# Redesigning a minibinder for an OmpA family protein

The target is an OmpA family protein from Bermanella marisrubri.

Target sequence: MSQKEVVSEEFPHAGTSMQEGQSLLAANDDESPKQTFLSAVQFDFDSSELTGKARMKLLAKMADLQKQGVSSVSVFGFTDNVGAEAYNKNLAKDRASTVARFLANGGVQINEVVGKPLCCYLVDNESDQNRHVNRRAEIHLGN

Starting binder: QALFPDLAGLSPEEQERIYRRRRRLGEELLKEDASPSLDVDPEAAEALIERLVRKFGFSERAREAMQAYFRGEAVDDDAAFDEIARKMQ

Co-folded model of the target and the binder:
Amino acid sequence: MSQKEVVSEEFPHAGTSMQEGQSLLAANDDESPKQTFLSAVQFDFDSSELTGKARMKLLAKMADLQKQGVSSVSVFGFTDNVGAEAYNKNLAKDRASTVARFLANGGVQINEVVGKPLCCYLVDNESDQNRHVNRRAEIHLGN
Amino acid sequence: QALFPDLAGLSPEEQERIYRRRRRLGEELLKEDASPSLDVDPEAAEALIERLVRKFGFSERAREAMQAYFRGEAVDDDAAFDEIARKMQ
């Protein structure tokens, strides 16, 4: 209901964007007509192995990227909220690495591979279905 | 910590913008689980498959499975998928 509009219309600093160099994660989404997000694939609980569905989605994305002339991407791996931080640190990195390796073997150049555990949830973690959405790797434009 | 701890250094306005975009992606992924779709340019798909077959030496079986995938057909060929996974891991 409320508060959605507060974020972008009245940002006082520049009225358009944050300072340059703040490329944490979101700057790529909001300042350019060009989106940095390209695709995402999901994982089963406690797994960094690509499912058949994930492989199919990645192959389809490779075809699109080649048509568009995109050759470099970054991959970010994520977890749901279950488990200890140290464990999820490895799991997030492994998910990103698995996707990056698959893309690299398909001819896509990889810029960064980063794990972001217990972070950046797309939805709440209150149901099994929602946690599945959060168990993912995201593919973004590289430089 | 908040739902988006990685945003802690950003203004409330920037956090809300990112929050909305992440929520939209989450809704898209939920919908994909319920209703998968393939929106792939057939010519780009064919070009990719030809390059991958040349690069990795994929069998005709694997090539046909990839072609069917890109056409949106149900593909139930574990041996083909295993070959693709093995050669591209």

All structures and binding effects here are model predictions, and experiments might show something different.

## G26Y/E32D/F56Y/Y69I

Binder G26 grazes target L122, E32 salt-bridges target K57, and F56 and Y69 rest on target N105 and M56. Does G26Y/E32D/F56Y/Y69I make the modelled complex less stable?

Yes, so the starting binder remains the running best. D32 pairs with target K57 and K61, but the pose shifts and binder L30 loses its contacts, perhaps displaced by bulky Y26.

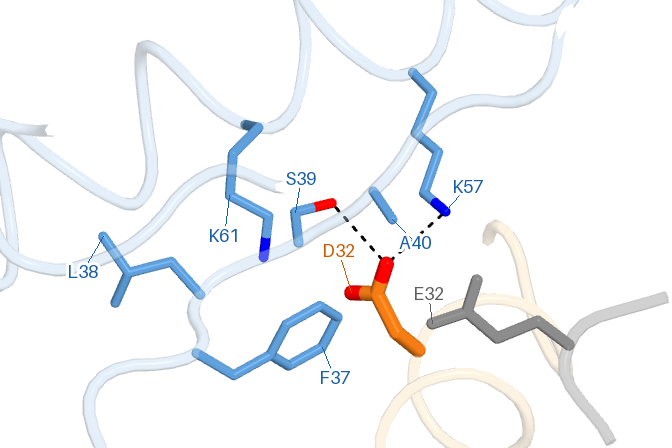
E32D near target S39, K57 and K61, with the old binder laid onto the new pose (old side chain gray, new orange, target residues blue). Throughout, dashed lines are the polar contacts of just the one model drawn; the text goes by what most predictions agree on, which may be fewer bonds.

## E16Q/L25A/L29W/R51F

Binder L25 and L29 cover target F37, L122, A40 and V133, R51 hydrogen-bonds to target Q66, and E16 is free. Does E16Q/L25A/L29W/R51F improve predicted binding, or is it a liability?

It's a liability. W29 reaches target F37 and L122, but A25 loses its contacts and F51 cannot hydrogen-bond. One large ring may not repay those losses.

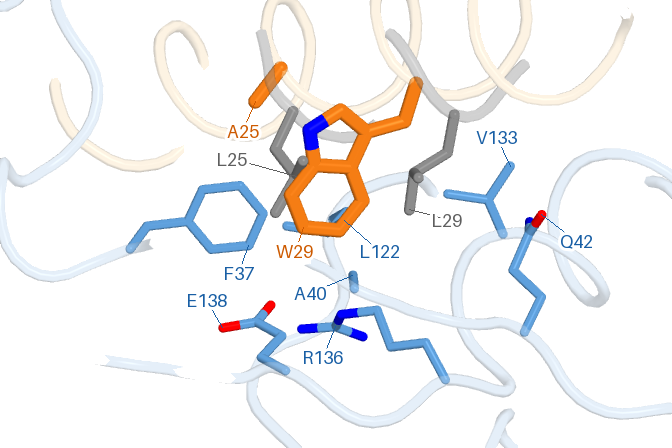
L29W and L25A near target F37, A40 and L122.

## I18V/R20E/E32L/Y69F

Binder I18 and R20 have no steady partners, while E32 holds target K57 and Y69 meets target M56. With I18V/R20E/E32L/Y69F, would we expect a poorer binder?

Yes, though the pose is too uncertain to interpret. Leucine cannot form the salt bridge, which may contribute.

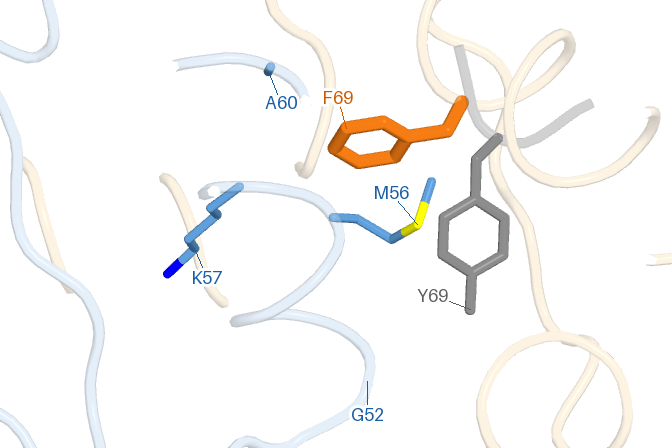
Y69F near target M56, K57 and A60.

## R21A/D33E

Binder R21 contacts target D29 and D30, and D33 bonds to target K53 and H132. Is the R21A/D33E variant predicted to bind more strongly than the running best, or more weakly?

More strongly, and it becomes the running best. A21 gives up its contacts, while E33 both hydrogen-bonds to and leans against target H132. The longer acid may fit better, though either swap could be responsible.

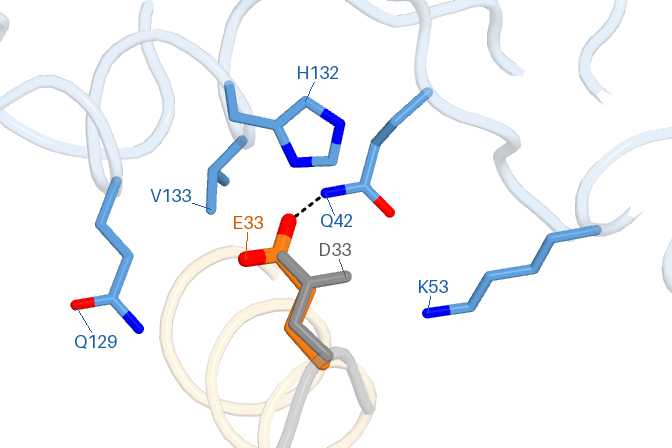
D33E near target K53 and H132.

## I18V/E33A

Binder I18 makes no steady contact, and E33 holds target H132. Does I18V/E33A gain or lose predicted affinity?

It loses affinity. V18 stays off the interface and A33 merely brushes target K53, so the missing H132 bond is the likely cause.

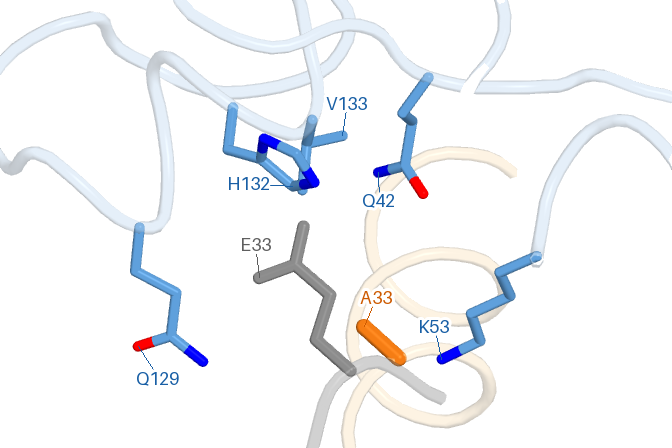
E33A near target K53 and H132.

## L48H/L52F

Binder L48 sits against target L59, M62 and A63, and L52 skims target L59 and G106. Does L48H/L52F destabilize the predicted complex?

Yes, greatly. H48 bonds to target Q66 and F52 adds packing, but the pose moves. Two rings, one of them polar, may fit this greasy helix face poorly.

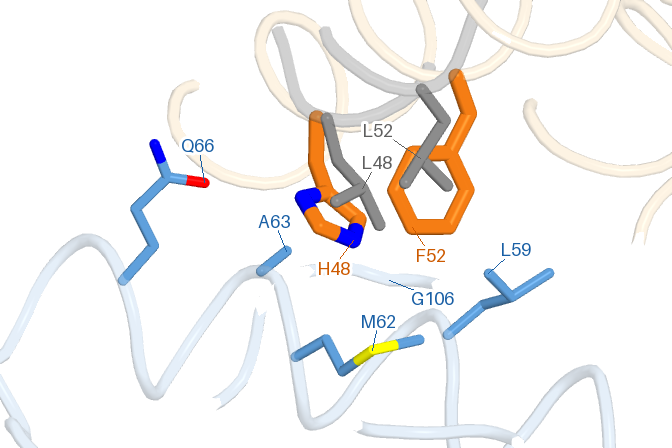
L48H and L52F near target L59, M62, A63 and Q66.

## F4N/Q89P

Binder F4 now only grazes target C120, and Q89 hydrogen-bonds to target N105 through backbone. Is F4N/Q89P expected to help binding or hurt it?

It helps, and both swaps carry forward. Neither new residue makes firm contact, but binder M88 gains a backbone hydrogen bond to target R55 and packing on N105. Proline may steady the binder's tail.

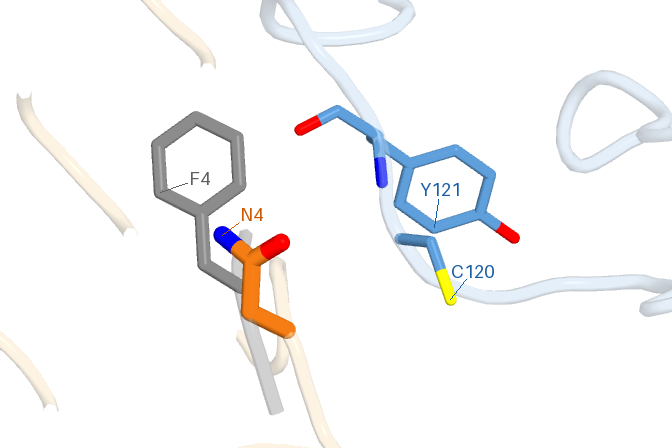
F4N near target C120 and Y121.

## R24M/L30P

Binder R24 brushes target S17 and Q22, while L30 lies on target Q129 and V133. Suppose R24M/L30P were present: would the modelled binder be poorer?

Yes, much poorer. M24 finds target F37, but P30 loses both partners. Proline lacks the backbone hydrogen a helix needs and probably distorts the binder's first helix.

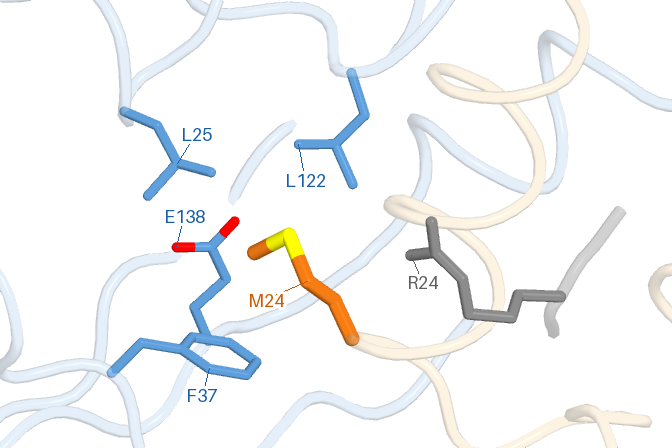
R24M near target F37 and L122, with the old binder laid onto the new pose.

## A21R/L30Q/E33D/F56Y

Binder A21 scarcely meets the target, L30 covers target Q129 and V133, E33 bonds to target Q42 and H132, and F56 touches target N105. Is A21R/L30Q/E33D/F56Y a stronger or weaker predicted binder?

Far weaker. Q30 bonds to target N130, but R21, D33 and Y56 make only glancing contact. The shorter acid seems to fall short of its partners.

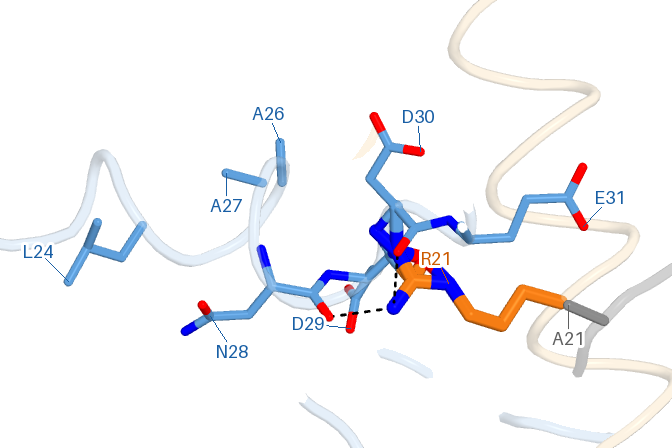
A21R near target N28, D29, D30 and E31.

## A2P/L3H/L38Q/A62V

Binder L3 touches target D124, while A2, L38 and A62 have no steady partners. Does A2P/L3H/L38Q/A62V gain or lose computed affinity?

It gains, becoming the running best. Although H3 and V62 contribute little contact, P2 settles on target V123, Q38 meets target A60, and binder N4 bonds to target C120's backbone. A better-seated N-terminus may explain the gain.

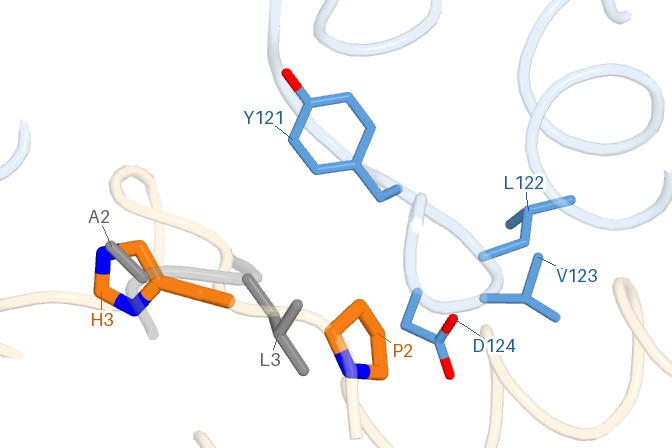
L3H and A2P near target Y121, V123 and D124.

## L25V/L30Y/E33R/A85L

Binder L25 covers target F37 and L122, L30 meets target Q129 and V133, E33 bonds to target Q42 and H132, and A85 touches target R55. Does L25V/L30Y/E33R/A85L make the modelled association less stable?

Yes, much less. V25, Y30 and L85 keep their partners, but R33 loses both hydrogen bonds as the pose shifts. Reversing that charge is a plausible cause.

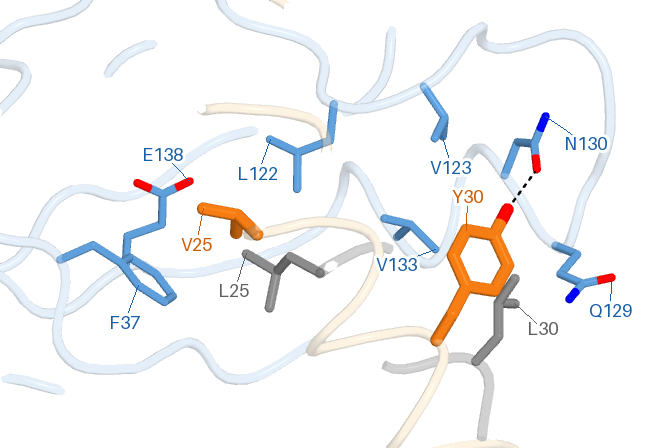
L25V and L30Y near target F37, L122, Q129 and V133.

## R24Q/F70Y

Binder R24 has no steady partner, and F70 lies against target L59 and A60. Is R24Q/F70Y a predicted improvement or a liability?

A large liability. Q24 stays free, while Y70 bonds to the backbone of target L59 and A60, and binder Q38 and V40 lose A60. The added hydroxyl may crowd a snug, nonpolar spot.

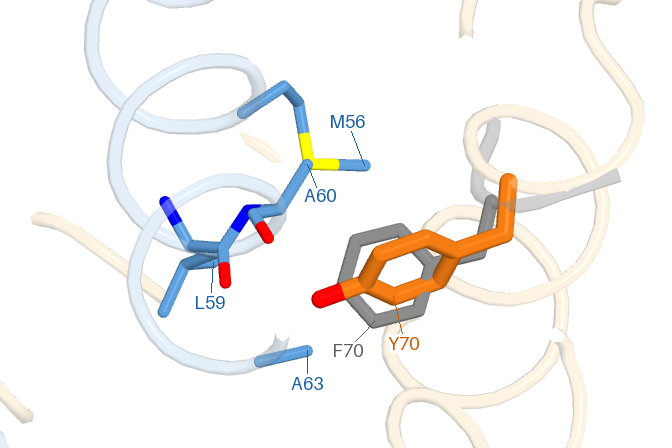
F70Y near target L59, A60 and A63.

## D41N/Y69L

Binder D41 salt-bridges target K67, and Y69 spans target M56, K57 and A60. Would D41N/Y69L make a poorer binder in the model?

Yes, by a wide margin. Neutral N41 loses the salt bridge, and L69 reaches only target M56. Both the lost charge and the smaller surface could matter.

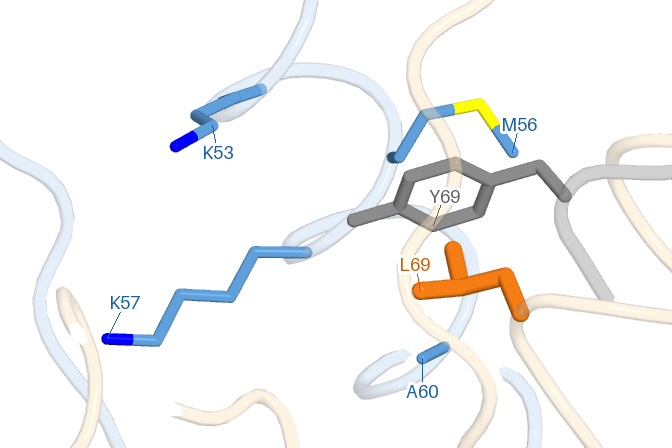
Y69L near target M56, K57 and A60.

## P2A/N4F/D39Q/R51Q

Binder P2 touches target V123, N4 bonds to the backbone of target C120 and Y121, D39 is free, and R51 bonds to target Q66 and G106. Is P2A/N4F/D39Q/R51Q predicted to be stronger or weaker?

Neither; it binds about equally, and the running best stays. Q51 keeps both hydrogen bonds, suggesting that charge is dispensable there. F4 packs along target Y121, L122 and V123, perhaps offsetting the lost P2 and N4 contacts.

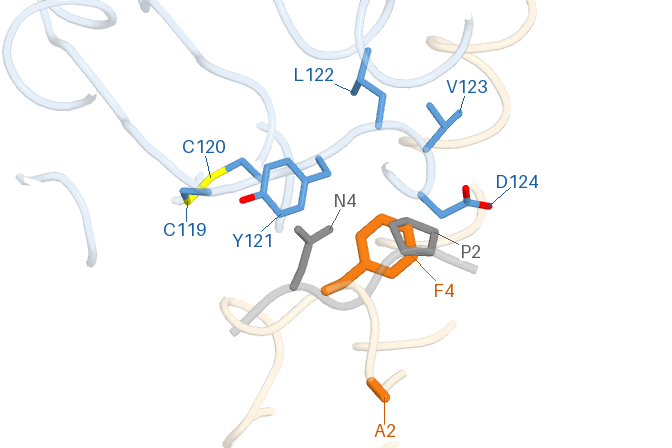
N4F and P2A near target C120, Y121, L122 and V123.

## Q38E/R51L

Binder Q38 rests on target A60, and R51 bonds to target Q66 and G106. Does Q38E/R51L gain or lose modelled affinity?

It loses a great deal. E38 brings negative charge close to target D64, L51 forms neither hydrogen bond, and binder D41 loses its salt bridge. Repulsion and lost bonds probably add up.

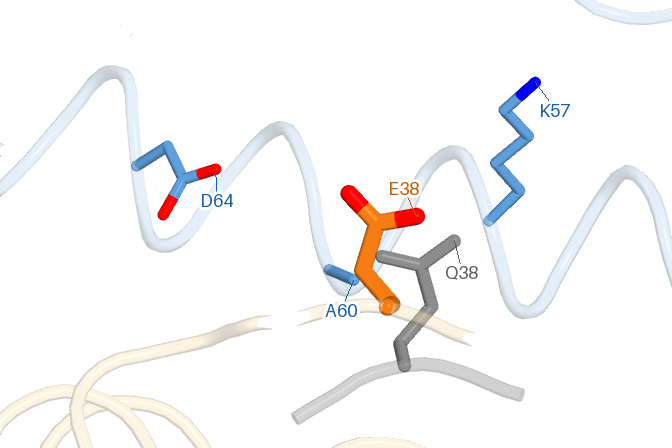
Q38E near target A60 and D64.

## L7I/L10Y/Q38M/F56Q

Binder L7 and L10 lack steady target contacts, while Q38 meets target A60 and F56 meets target N105. Does L7I/L10Y/Q38M/F56Q lower the complex's predicted stability?

Yes, sharply. M38 keeps its contact, Q56 loses its own, and I7 and Y10 stay off the target. These contacts don't readily explain so large a drop.

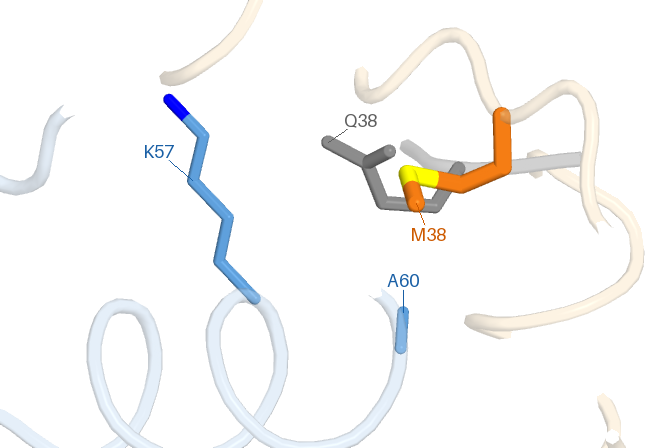
Q38M near target K57 and A60.

## G26A/E28Q/S35A/S37G

Binder G26 skims target L122, V123 and V133, while E28, S35 and S37 have no steady partners. Does G26A/E28Q/S35A/S37G improve computed binding or hinder it?

It improves binding, and the swaps are kept. A26 nestles against target L122, and A35 makes a backbone hydrogen bond to target K53. Alanine may steady the helix without tyrosine's bulk, though no swap is tested alone.

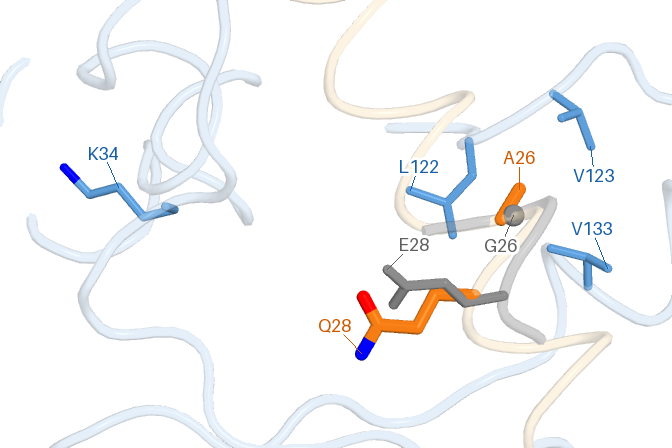
G26A and E28Q near target K34, L122 and V123.

## What this target wants

That last variant is the best overall, with a confidently modelled interface and far better predicted binding than the start. It carries A2P/L3H/F4N/R21A/G26A/E28Q/D33E/S35A/S37G/L38Q/A62V/Q89P.

Final binder: QPHNPDLAGLSPEEQERIYRARRRLAEQLLKEEAAPGQDVDPEAAEALIERLVRKFGFSERVREAMQAYFRGEAVDDDAAFDEIARKMP

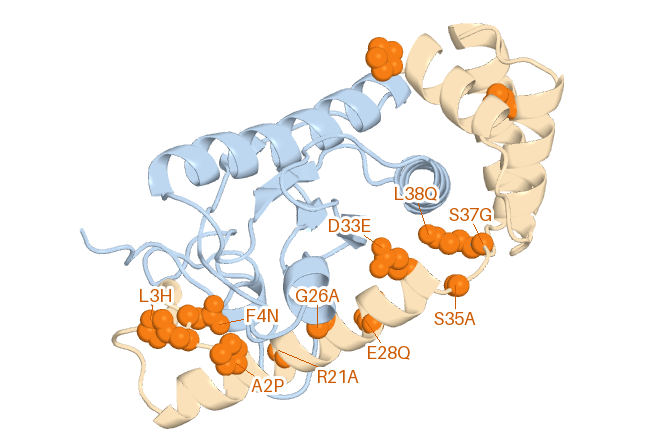
The final complex, with the target pale blue, the binder pale orange and side chains that differ from the start as orange spheres.

The predictions favor nonpolar packing in two regions. Binder L25, L29, L30 and a small A26 cover target F37, A40, L122 and V133. Binder L48, Y69, F70 and M88 grip the target helix from M56 to A63, with F56 on nearby target N105.

Around these, they favor acids at binder positions 32 and 41 for target K57 and K67, glutamate at 33 for target H132, and glutamine at 38. Position 51 appears to need a hydrogen-bond donor, arginine or glutamine, for target Q66 and G106. Binder position 4 seems to accept either asparagine or phenylalanine beside target Y121.

They disfavor replacing binder L30, especially with proline, shrinking L25 or Y69, adding a hydroxyl to F70, putting rings at 48 and 52, and placing an acid beside target D64. Because every variant combines swaps, these preferences for individual positions remain inferences.